Interviewer: The target is the intracellular proteinase inhibitor BsuPI domain-containing protein from a Chloroflexota bacterium.

Target sequence: MKKNSLTIRGCTTVPNRVHSGSNATQGQAIRWNIPISLLILVMSLLGCSRPSQPISSTGGIDYTTVEMWASSDCVQPGEHVQLRATVTNKGSQTQVVDLKDQPVLDIVFGNPGNPFRRWSNGRPLAPELTQLELKPGEFKTIEMDWVPDASIQGPIHIWALFLDRRGAFPTSPSVTVGVKYCPGPLSP

Starting minibinder: DPYYRLFFGVEYYDERGRRVRLEIFDYYIDREEFDRLDGRGRRRRFAEAFRYLMERARRLAEEARRRGDYRAYWNYYNLYQTFRWWYEYYRRHQ

The predicted pose of the binder on its target:
């Protein structure tokens, strides 16, 4: 007898006719009543994958908005992730930041206090990185292509770090990209 | 405007390509009070903000899990981790 046990054992990445488009009603949603840590552990142990999707996170204070964007929230080692960090002045006053020894806007991987990678690594600290003037409505974007190597796995926190005259500011948002093991249940 | 508004939000795409936006997290800080604080006082105020935000994200993750909205659940849980990182950072930096 075929029961929901197939759904529990298998991930719902089904390439058959159920996923051929308009028939979203053929799948059945699973009610998730198990604890967060058990759910993550089960999906990680099964090695299931789910469709990747872009993700963005936004943070800010008042009229300064910072965005961290990733082209995918789930990849295998060796796959490409496009990353974009953007700071926007939505206010009516020009914002000026002039640092001497740090980039004003960066993409930072892992723990913000001890990151394992930065967009700014290997870049000279020239005025293009350490100085920023944003007139009302202006924005600055930095981008990178990230390819996690085989030594990287699990949830990777990636931050759009915006520094102002007050130092690292708490409005710096992050996204999480799963590498190799992409925790997360199927969507109903 | 007597307040600074600290805010956070998450946007992602569902399997049909539609943009989904989670509820925006807000925290308001009195401008005059904050502007008089030294660096230590400002860091303490941010620690208080992130303590509030992480507790709210935890509650919303649990609510999403209970209703079976697992993409919302995952994203609220990731917000909780983001806010916890900033809470611990500002708590440590007196």
């Amino acid at each position: 007898m075929k029961k929901n046990s197939l759904t529990i054992r298998g991930c719902t990445t089904v390439p058959n006719r159920v996923h051929s488009g308009s028939n979203a009603t053929q799948g059945q949603a699973i009610r998730w009543n198990i604890p967060i840590s058990l759910l993550i552990l089960v999906m990680s142990l099964l090695g299931c994958s789910r469709p990747s999707q872009p993700i963005s996170s936004t943070g800010g204070i008042d009229y300064t908005t910072v965005e961290m964007w990733a082209s995918s929230d789930c990849v295998q080692p060796g796959e490409h992730v496009q990353l974009r960090a953007t700071v926007t002045n939505k206010g009516s006053q020009t914002q000026v930041v002039d640092l001497k020894d740090q980039p004003v806007l960066d993409i930072v991987f892992g723990n913000p206090g001890n990151p394992f990678r930065r967009w700014s690594n290997g870049r000279p600290l020239a005025p293009e990185l350490t100085q920023l003037e944003l007139k009302p409505g202006e924005f600055k974007t930095i981008e990178m292509d990230w390819v996690p190597d085989a030594s990287i796995q699990g949830p990777i926190h990636i931050w759009a770090l915006f520094l102002d005259r007050r130092g690292a500011f708490p409005t710096s948002p992050s996204v999480t990209v799963g590498v190799k093991y992409c925790p997360g249940p199927l969507s109903p | 405007d007597p307040y600074y508004r600290l805010f956070f939000g998450v946007e992602y795409y569902d399997e049909r390509g539609r943009r989904v936006r989670l509820e925006i997290f807000d925290y308001y800080i009195d401008r005059e009070e904050f502007d008089r604080l030294d660096g230590r006082g400002r860091r303490r105020r941010f620690a208080e903000a992130f303590r509030y935000l992480m507790e709210r994200a935890r509650r919303l993750a649990e609510e999403a899990r209970r209703r079976g909205d697992y993409r919302a659940y995952w994203n609220y849980y990731n917000l909780y981790q983001t806010f916890r990182w900033w809470y611990e950072y500002y708590r440590r930096h007196q």

Designer: Every structure here is predicted, and every statement about binding is inferred from those structures, with nothing measured.

Interviewer: The first round makes the binder mutations F8->V and E15->D. F8, in the first strand, rests against the target's G59 and T171, while E15, in a loop, has no lasting contact. What happens?

Designer: Predicted affinity is about the same, so the starting design stays. V8 only grazes the target, and D15 forms a salt bridge with target R50. The new charge pair may offset the lost aromatic packing, or neither may matter much.

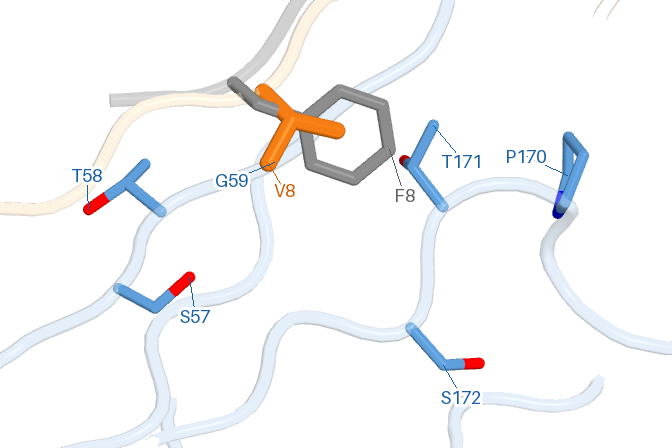
Close-up of F8->V near target G59 and T171, with the old side chain gray, the new one orange and target residues blue. Each close-up shows one of several predicted models, with close polar atoms joined by dashes; the description keeps to bonds found in a majority of the models.

Interviewer: What about Y70->H with Y89->H, both in the binder's third helix? Y70 lies against target P185, and Y89 has no steady partner.

Designer: The pair performs about equally in silico and is not kept. H70 still meets P185, and H89 stays free. Histidine probably preserves the flat ring face that suits a proline.

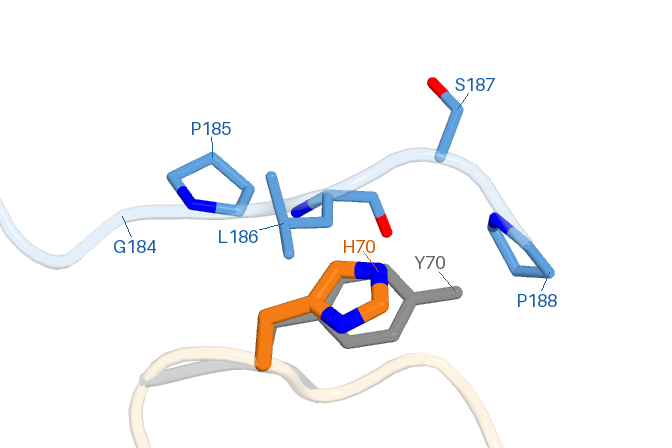
Y70->H beside target G184 and P185, with the old binder laid onto the new pose.

Interviewer: Now E11->H and R71->Y. The binder's E11 pairs its backbone with target S56, and R71, in the third helix, leans on target Q53.

Designer: This is expected to be a weaker binder. H11 keeps the pairing and adds contacts with target S56 and T58, while Y71 touches R50 and hydrogen-bonds to Q53. However, binder T82 and W85 lose target W159, and F8 loses T171. Those losses may outweigh the gains, though I can't assign them to either mutation.

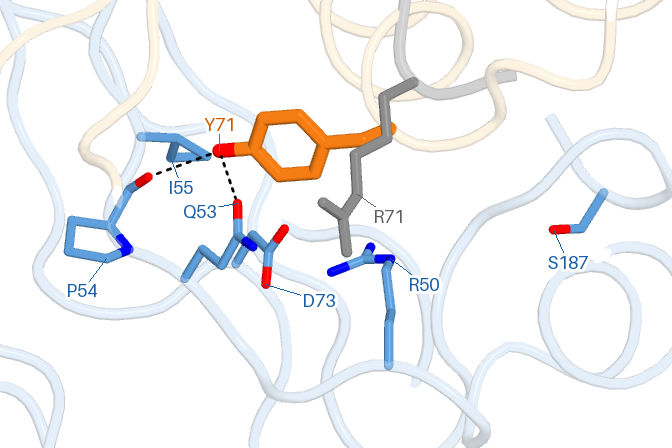
R71->Y, shown with target R50, Q53 and D73.

Interviewer: How do D26->E and Q81->E fare? D26, in the binder's third strand, has no regular contact, and Q81, in the third helix, just brushes target H157.

Designer: Predicted affinity increases, making this the best design so far. E81 settles against H157, binder N78 gains packing on target T176, and E26 remains out of contact. An acid is a plausible partner for histidine, but the two mutations aren't tested apart.

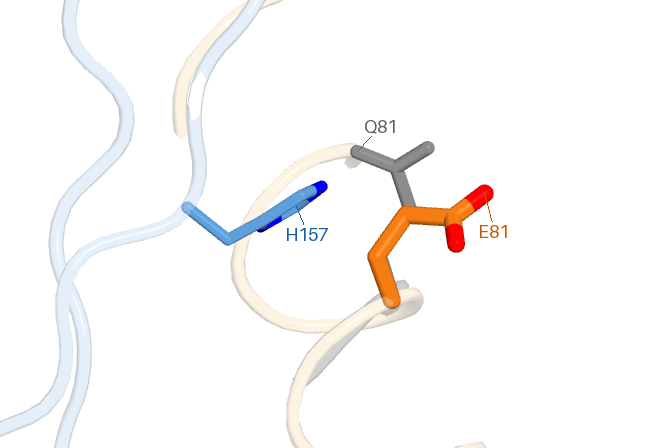
Q81->E next to target H157.

Interviewer: In the binder's first strand, take V10->S and E11->L. V10 sits against target I55, and E11 has its backbone bond to S56.

Designer: They underperform the best design so far in silico. L11 retains the backbone bond, but S10 trades the I55 packing for a hydrogen bond to the backbone of S56. Giving up a hydrophobic contact and replacing two good strand formers could both cost something.

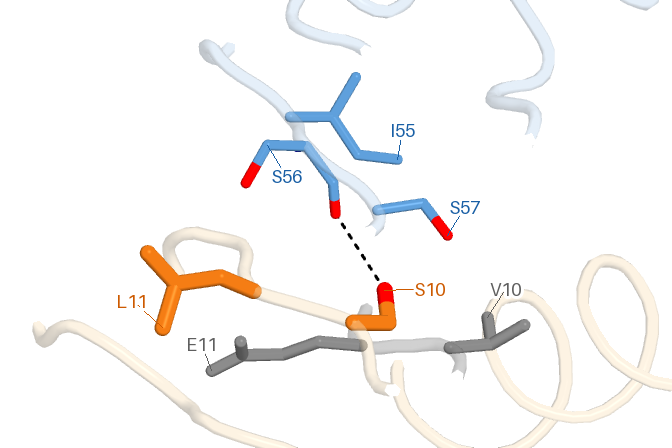
V10->S and E11->L along target I55, S56 and S57.

Interviewer: And F50->I alone? F50, in the binder's second helix, presses on target P170.

Designer: Predicted affinity decreases. I50 still reaches P170, so the contacts offer no clear explanation. A broad ring may cover the proline, or fill the binder's core, better than a branched chain.

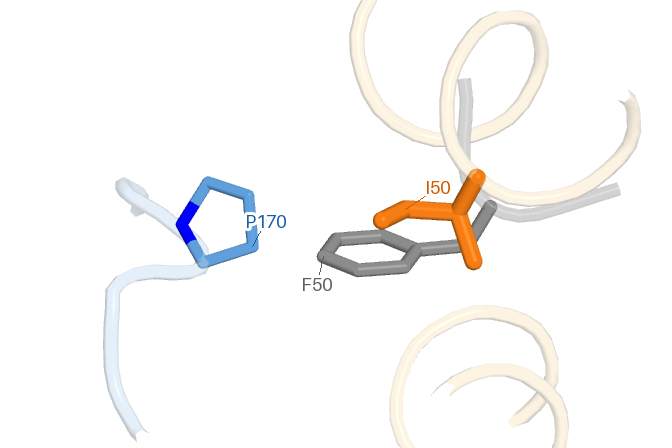
F50->I beside target P170.

Interviewer: This round has N78->T and W85->M in the binder's third helix. N78 touches and hydrogen-bonds to target T176. W85 lies against target P112 and W159 and hydrogen-bonds to N111.

Designer: The design outperforms in silico and becomes the best design so far. T78 keeps the bond to T176 and adds packing on target V175, while M85 holds P112 and W159 without the N111 bond. Binder W74 also gains a hydrogen bond to the T176 backbone. Threonine may suit this strand by offering both a hydroxyl and a methyl, but the credit belongs to the pair.

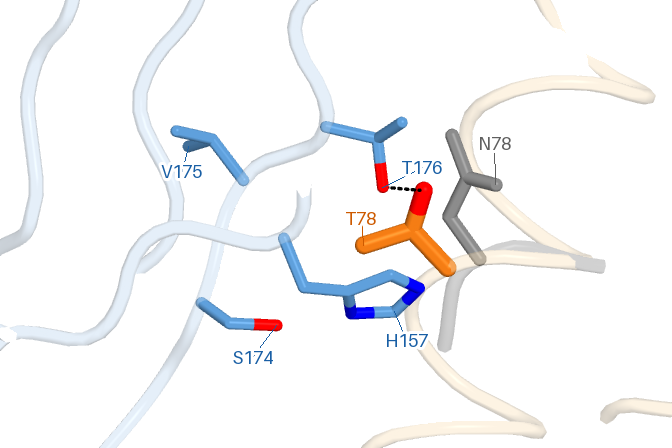
N78->T with target V175 and T176.

Interviewer: What do L6->I and N75->D do? L6, in the binder's first strand, lightly touches target G60, I61 and P170. N75, in the third helix, grazes target I55.

Designer: Predicted affinity drops sharply. I6 packs on I61 and P170, but D75 has no steady contact and the pose shifts, taking binder Y70 off target G184 and P185, and Y13 off Q53. Branching at position 6 or a charge near the hydrophobic I55 could be responsible.

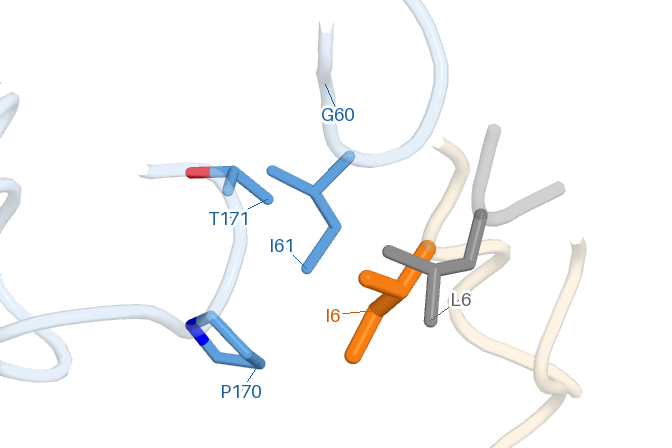
L6->I near target G60, I61 and P170.

Interviewer: Consider W86->M, in the binder's third helix. W86 contacts target W159, L161 and S172, and hydrogen-bonds to the S172 backbone.

Designer: It is expected to be a stronger binder and takes over as the best design so far. M86 gives up the hydrogen bond and L161, keeps W159 and S172, and reaches F169 and P170. Its neighbor M85 gains target N111 and H157. A flexible hydrophobic chain seems to fit among these rings better than a rigid, bulky one.

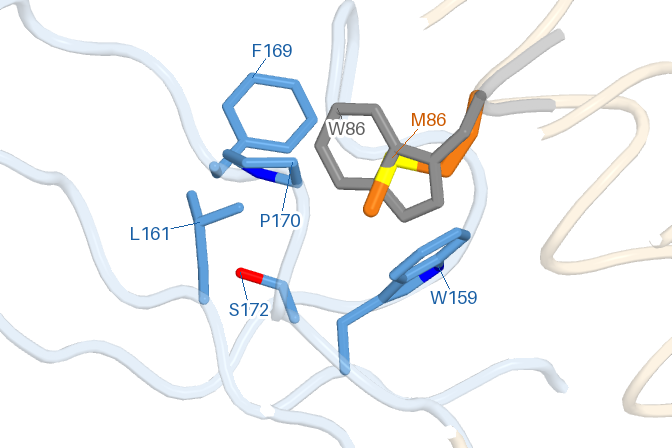
W86->M among target W159, L161, F169, P170 and S172.

Interviewer: What about E11->L by itself, where the binder's backbone pairs with target S56?

Designer: That underperforms in silico. L11 keeps the pairing and packs on S56, but the pose moves, and binder Y12, Y13 and Y70 lose target I55, Q53 and P185, respectively. Every design replacing E11 has had lower predicted affinity, so glutamate may suit this polar stretch, though its contacts don't show why.

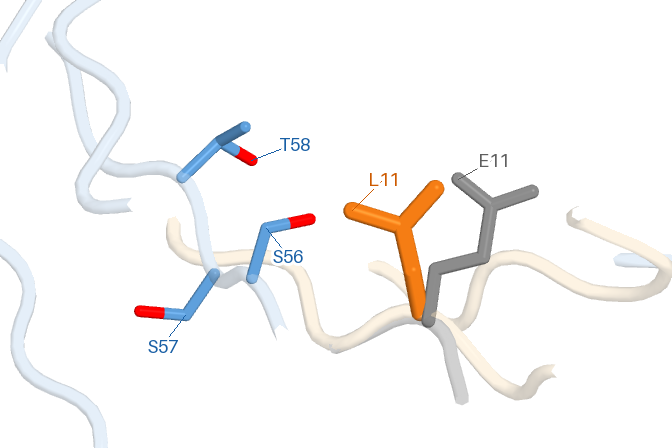
E11->L by target S56, S57 and T58, with the old binder laid onto the new pose.

Interviewer: Then R16->G and Y70->K. The binder's R16 is in a loop with no stable contact, and Y70 covers target G184 and P185.

Designer: A weaker binder is expected. G16 stays out of contact, and K70 merely skims G184. The pose shifts, and binder R71 loses target P51 and P183. Lysine lacks the ring that tyrosine and histidine share, which may matter, although the glycine could also loosen its loop.

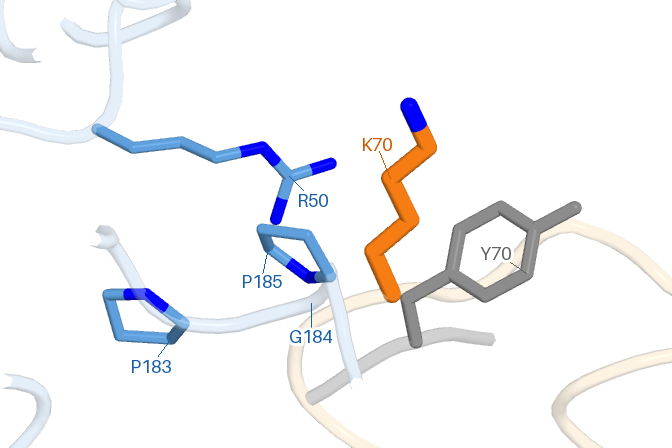
Y70->K near target P183, G184 and P185.

Interviewer: How about R5->K and Y73->I? R5, in the binder's first strand, makes backbone hydrogen bonds with target D62. Y73, in the third helix, rests on target S187 and P188 and hydrogen-bonds to the P188 backbone.

Designer: Predicted affinity goes down. K5 preserves the D62 bonds, whereas I73 moves to target P185 and L186 and cannot make tyrosine's hydrogen bond. Binder F7, Y12 and Y13 lose contacts too. I suspect the lost hold on the target's tail, without being able to clear K5.

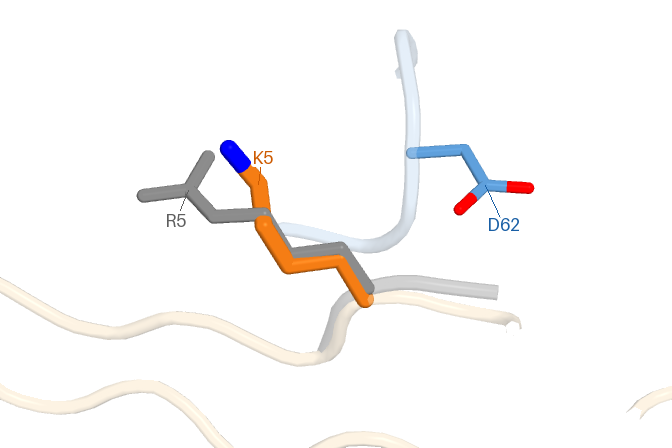
R5->K beside target D62.

Interviewer: In the binder's second helix, F46 lies against target P170. What does F46->Y bring?

Designer: Predicted affinity is essentially unchanged, so F46 stays. Y46 sits on P170 as before, and binder R42 picks up contact with target R166. The ring probably does the work, with the hydroxyl merely tolerated.

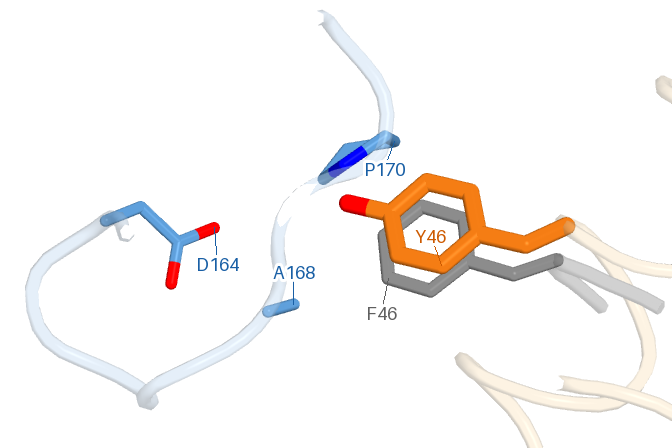
F46->Y with target D164, A168 and P170.

Interviewer: Suppose we combine F7->H and F50->V. F7, in the binder's first strand, pairs its backbone with target G60 and packs on G60, I61 and T65. F50 contacts target P170.

Designer: This underperforms by a wide margin in silico. H7 keeps G60 and I61 and hydrogen-bonds to the target D62 backbone, but loses T65. V50 no longer holds P170. As with isoleucine, position 50 seems to miss its large ring, and the more polar residue at 7 may add to the cost.

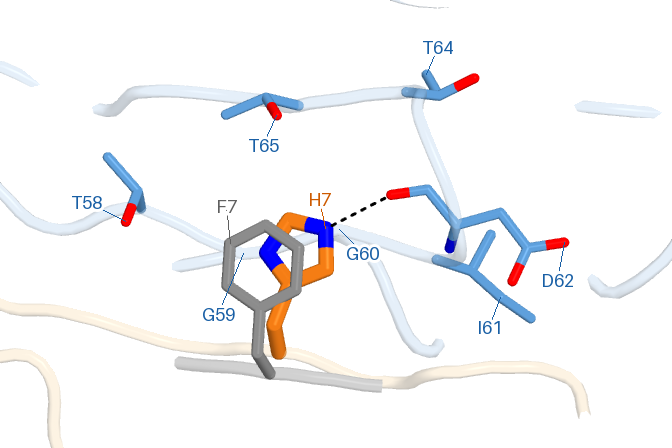
F7->H near target G60, I61, D62 and T65.

Interviewer: And F7->N with R31->H? F7 has those same contacts, and R31, in the binder's first helix, forms a salt bridge with target D62.

Designer: The predicted affinity is lower. N7 hydrogen-bonds to G60 but leaves I61 and T65, and H31 hardly reaches D62. Both polar replacements for F7 lose packing, which suggests a hydrophobic ring suits the spot. The broken salt bridge could matter as well.

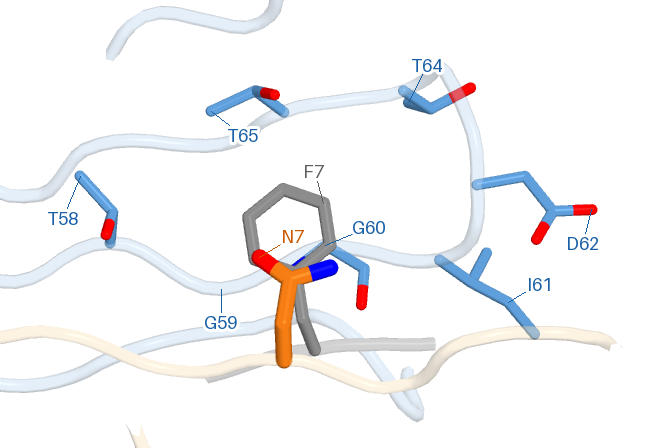
F7->N alongside target G60, I61 and T65.

Interviewer: What happens with Y70->T alone, at the binder's contact with target G184 and P185?

Designer: It is expected to bind more weakly. T70 still touches both, but binder R71 loses target P183, and W74 loses C182 and S187. A ring at 70 may help seat its neighbors against the tail, which would fit the results with histidine and lysine.

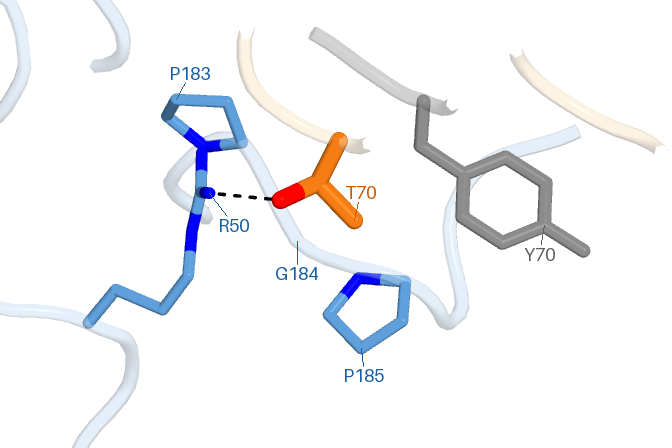
Y70->T by target P183, G184 and P185.

Interviewer: Y4, in the binder's first strand, packs against target I61. How does Y4->G do?

Designer: Predicted affinity falls steeply. G4 makes only glancing contact with I61 and D62, and binder F7, Y70 and R71 lose target T65, G184 and P183, respectively. Glycine removes the hydrophobic cover for I61 and probably makes the strand floppier.

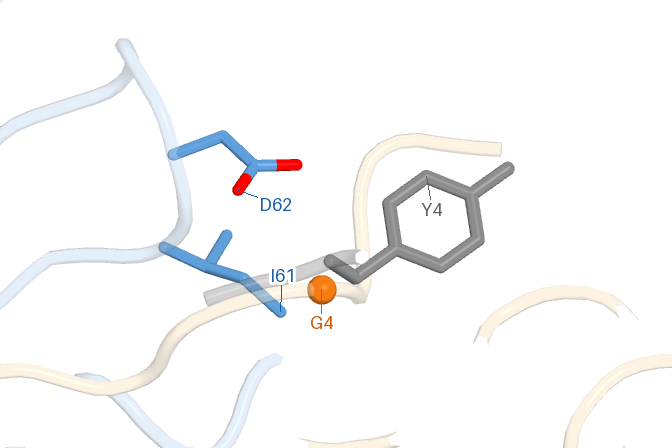
Y4->G with target I61 and D62.

Interviewer: And F8->I, where the binder's ring rests on target G59 and T171?

Designer: A much weaker binder is expected. I8 packs on target P173 instead and the pose shifts. Binder R5 loses a backbone bond to target D62, and F7 loses I61. Branching alone is an unlikely explanation, since valine was tolerated, albeit with E15->D in an earlier design. Isoleucine's particular fit may pull the strand out of place.

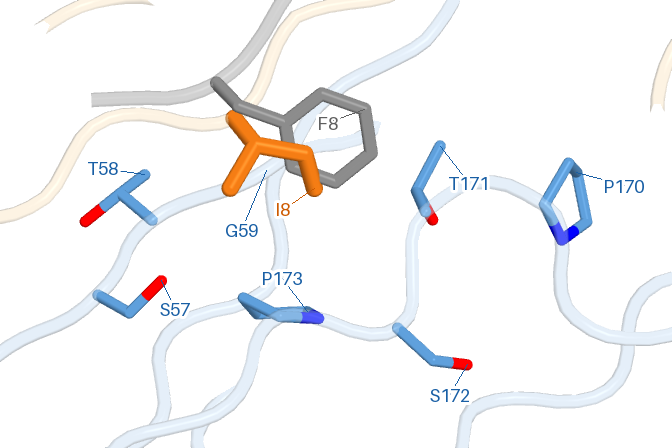
F8->I near target G59, T171 and P173.

Interviewer: Which design is the best overall?

Designer: The one carrying D26->E, N78->T, Q81->E, W85->M and W86->M. Its modelled interface is confident, and it is expected to be a far stronger binder than the start.

Final sequence: DPYYRLFFGVEYYDERGRRVRLEIFEYYIDREEFDRLDGRGRRRRFAEAFRYLMERARRLAEEARRRGDYRAYWNYYTLYETFRMMYEYYRRHQ

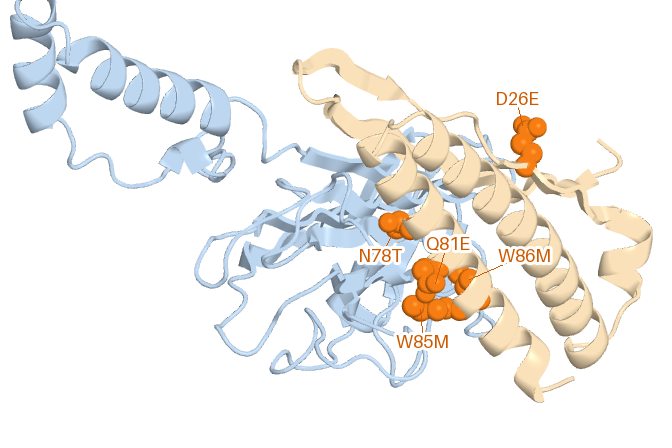
The whole final complex, with the target pale blue, the binder pale orange and side chains that differ from the start as orange spheres.

Interviewer: So what does this target want from a binder?

Designer: The predictions favor a strand that pairs, through binder positions 5, 7, 9 and 11, with the target backbone from S56 to D62. They favor aromatic side chains at 4, 7 and 8, glutamate at 11, and perhaps arginine at 31 for target D62. Target P170 is best met by rings, phenylalanine at binder position 50 and phenylalanine or tyrosine at 46.

Along the third helix, they favor rings at 70, 73 and 74 against the target's proline-rich tail, though 74 is never varied. Further along, flexible methionine at 86 suits the patch around target W159, F169 and P170. Threonine at 78, glutamate at 81 and methionine at 85 are supported only as parts of paired mutations.

They disfavor stripping rings from 4, 50 or 70, isoleucine at 8, leucine at 11 and probably polar residues at 7. Every design whose pose shifts has lower predicted affinity, so avoid gaining a local contact at the expense of the overall fit.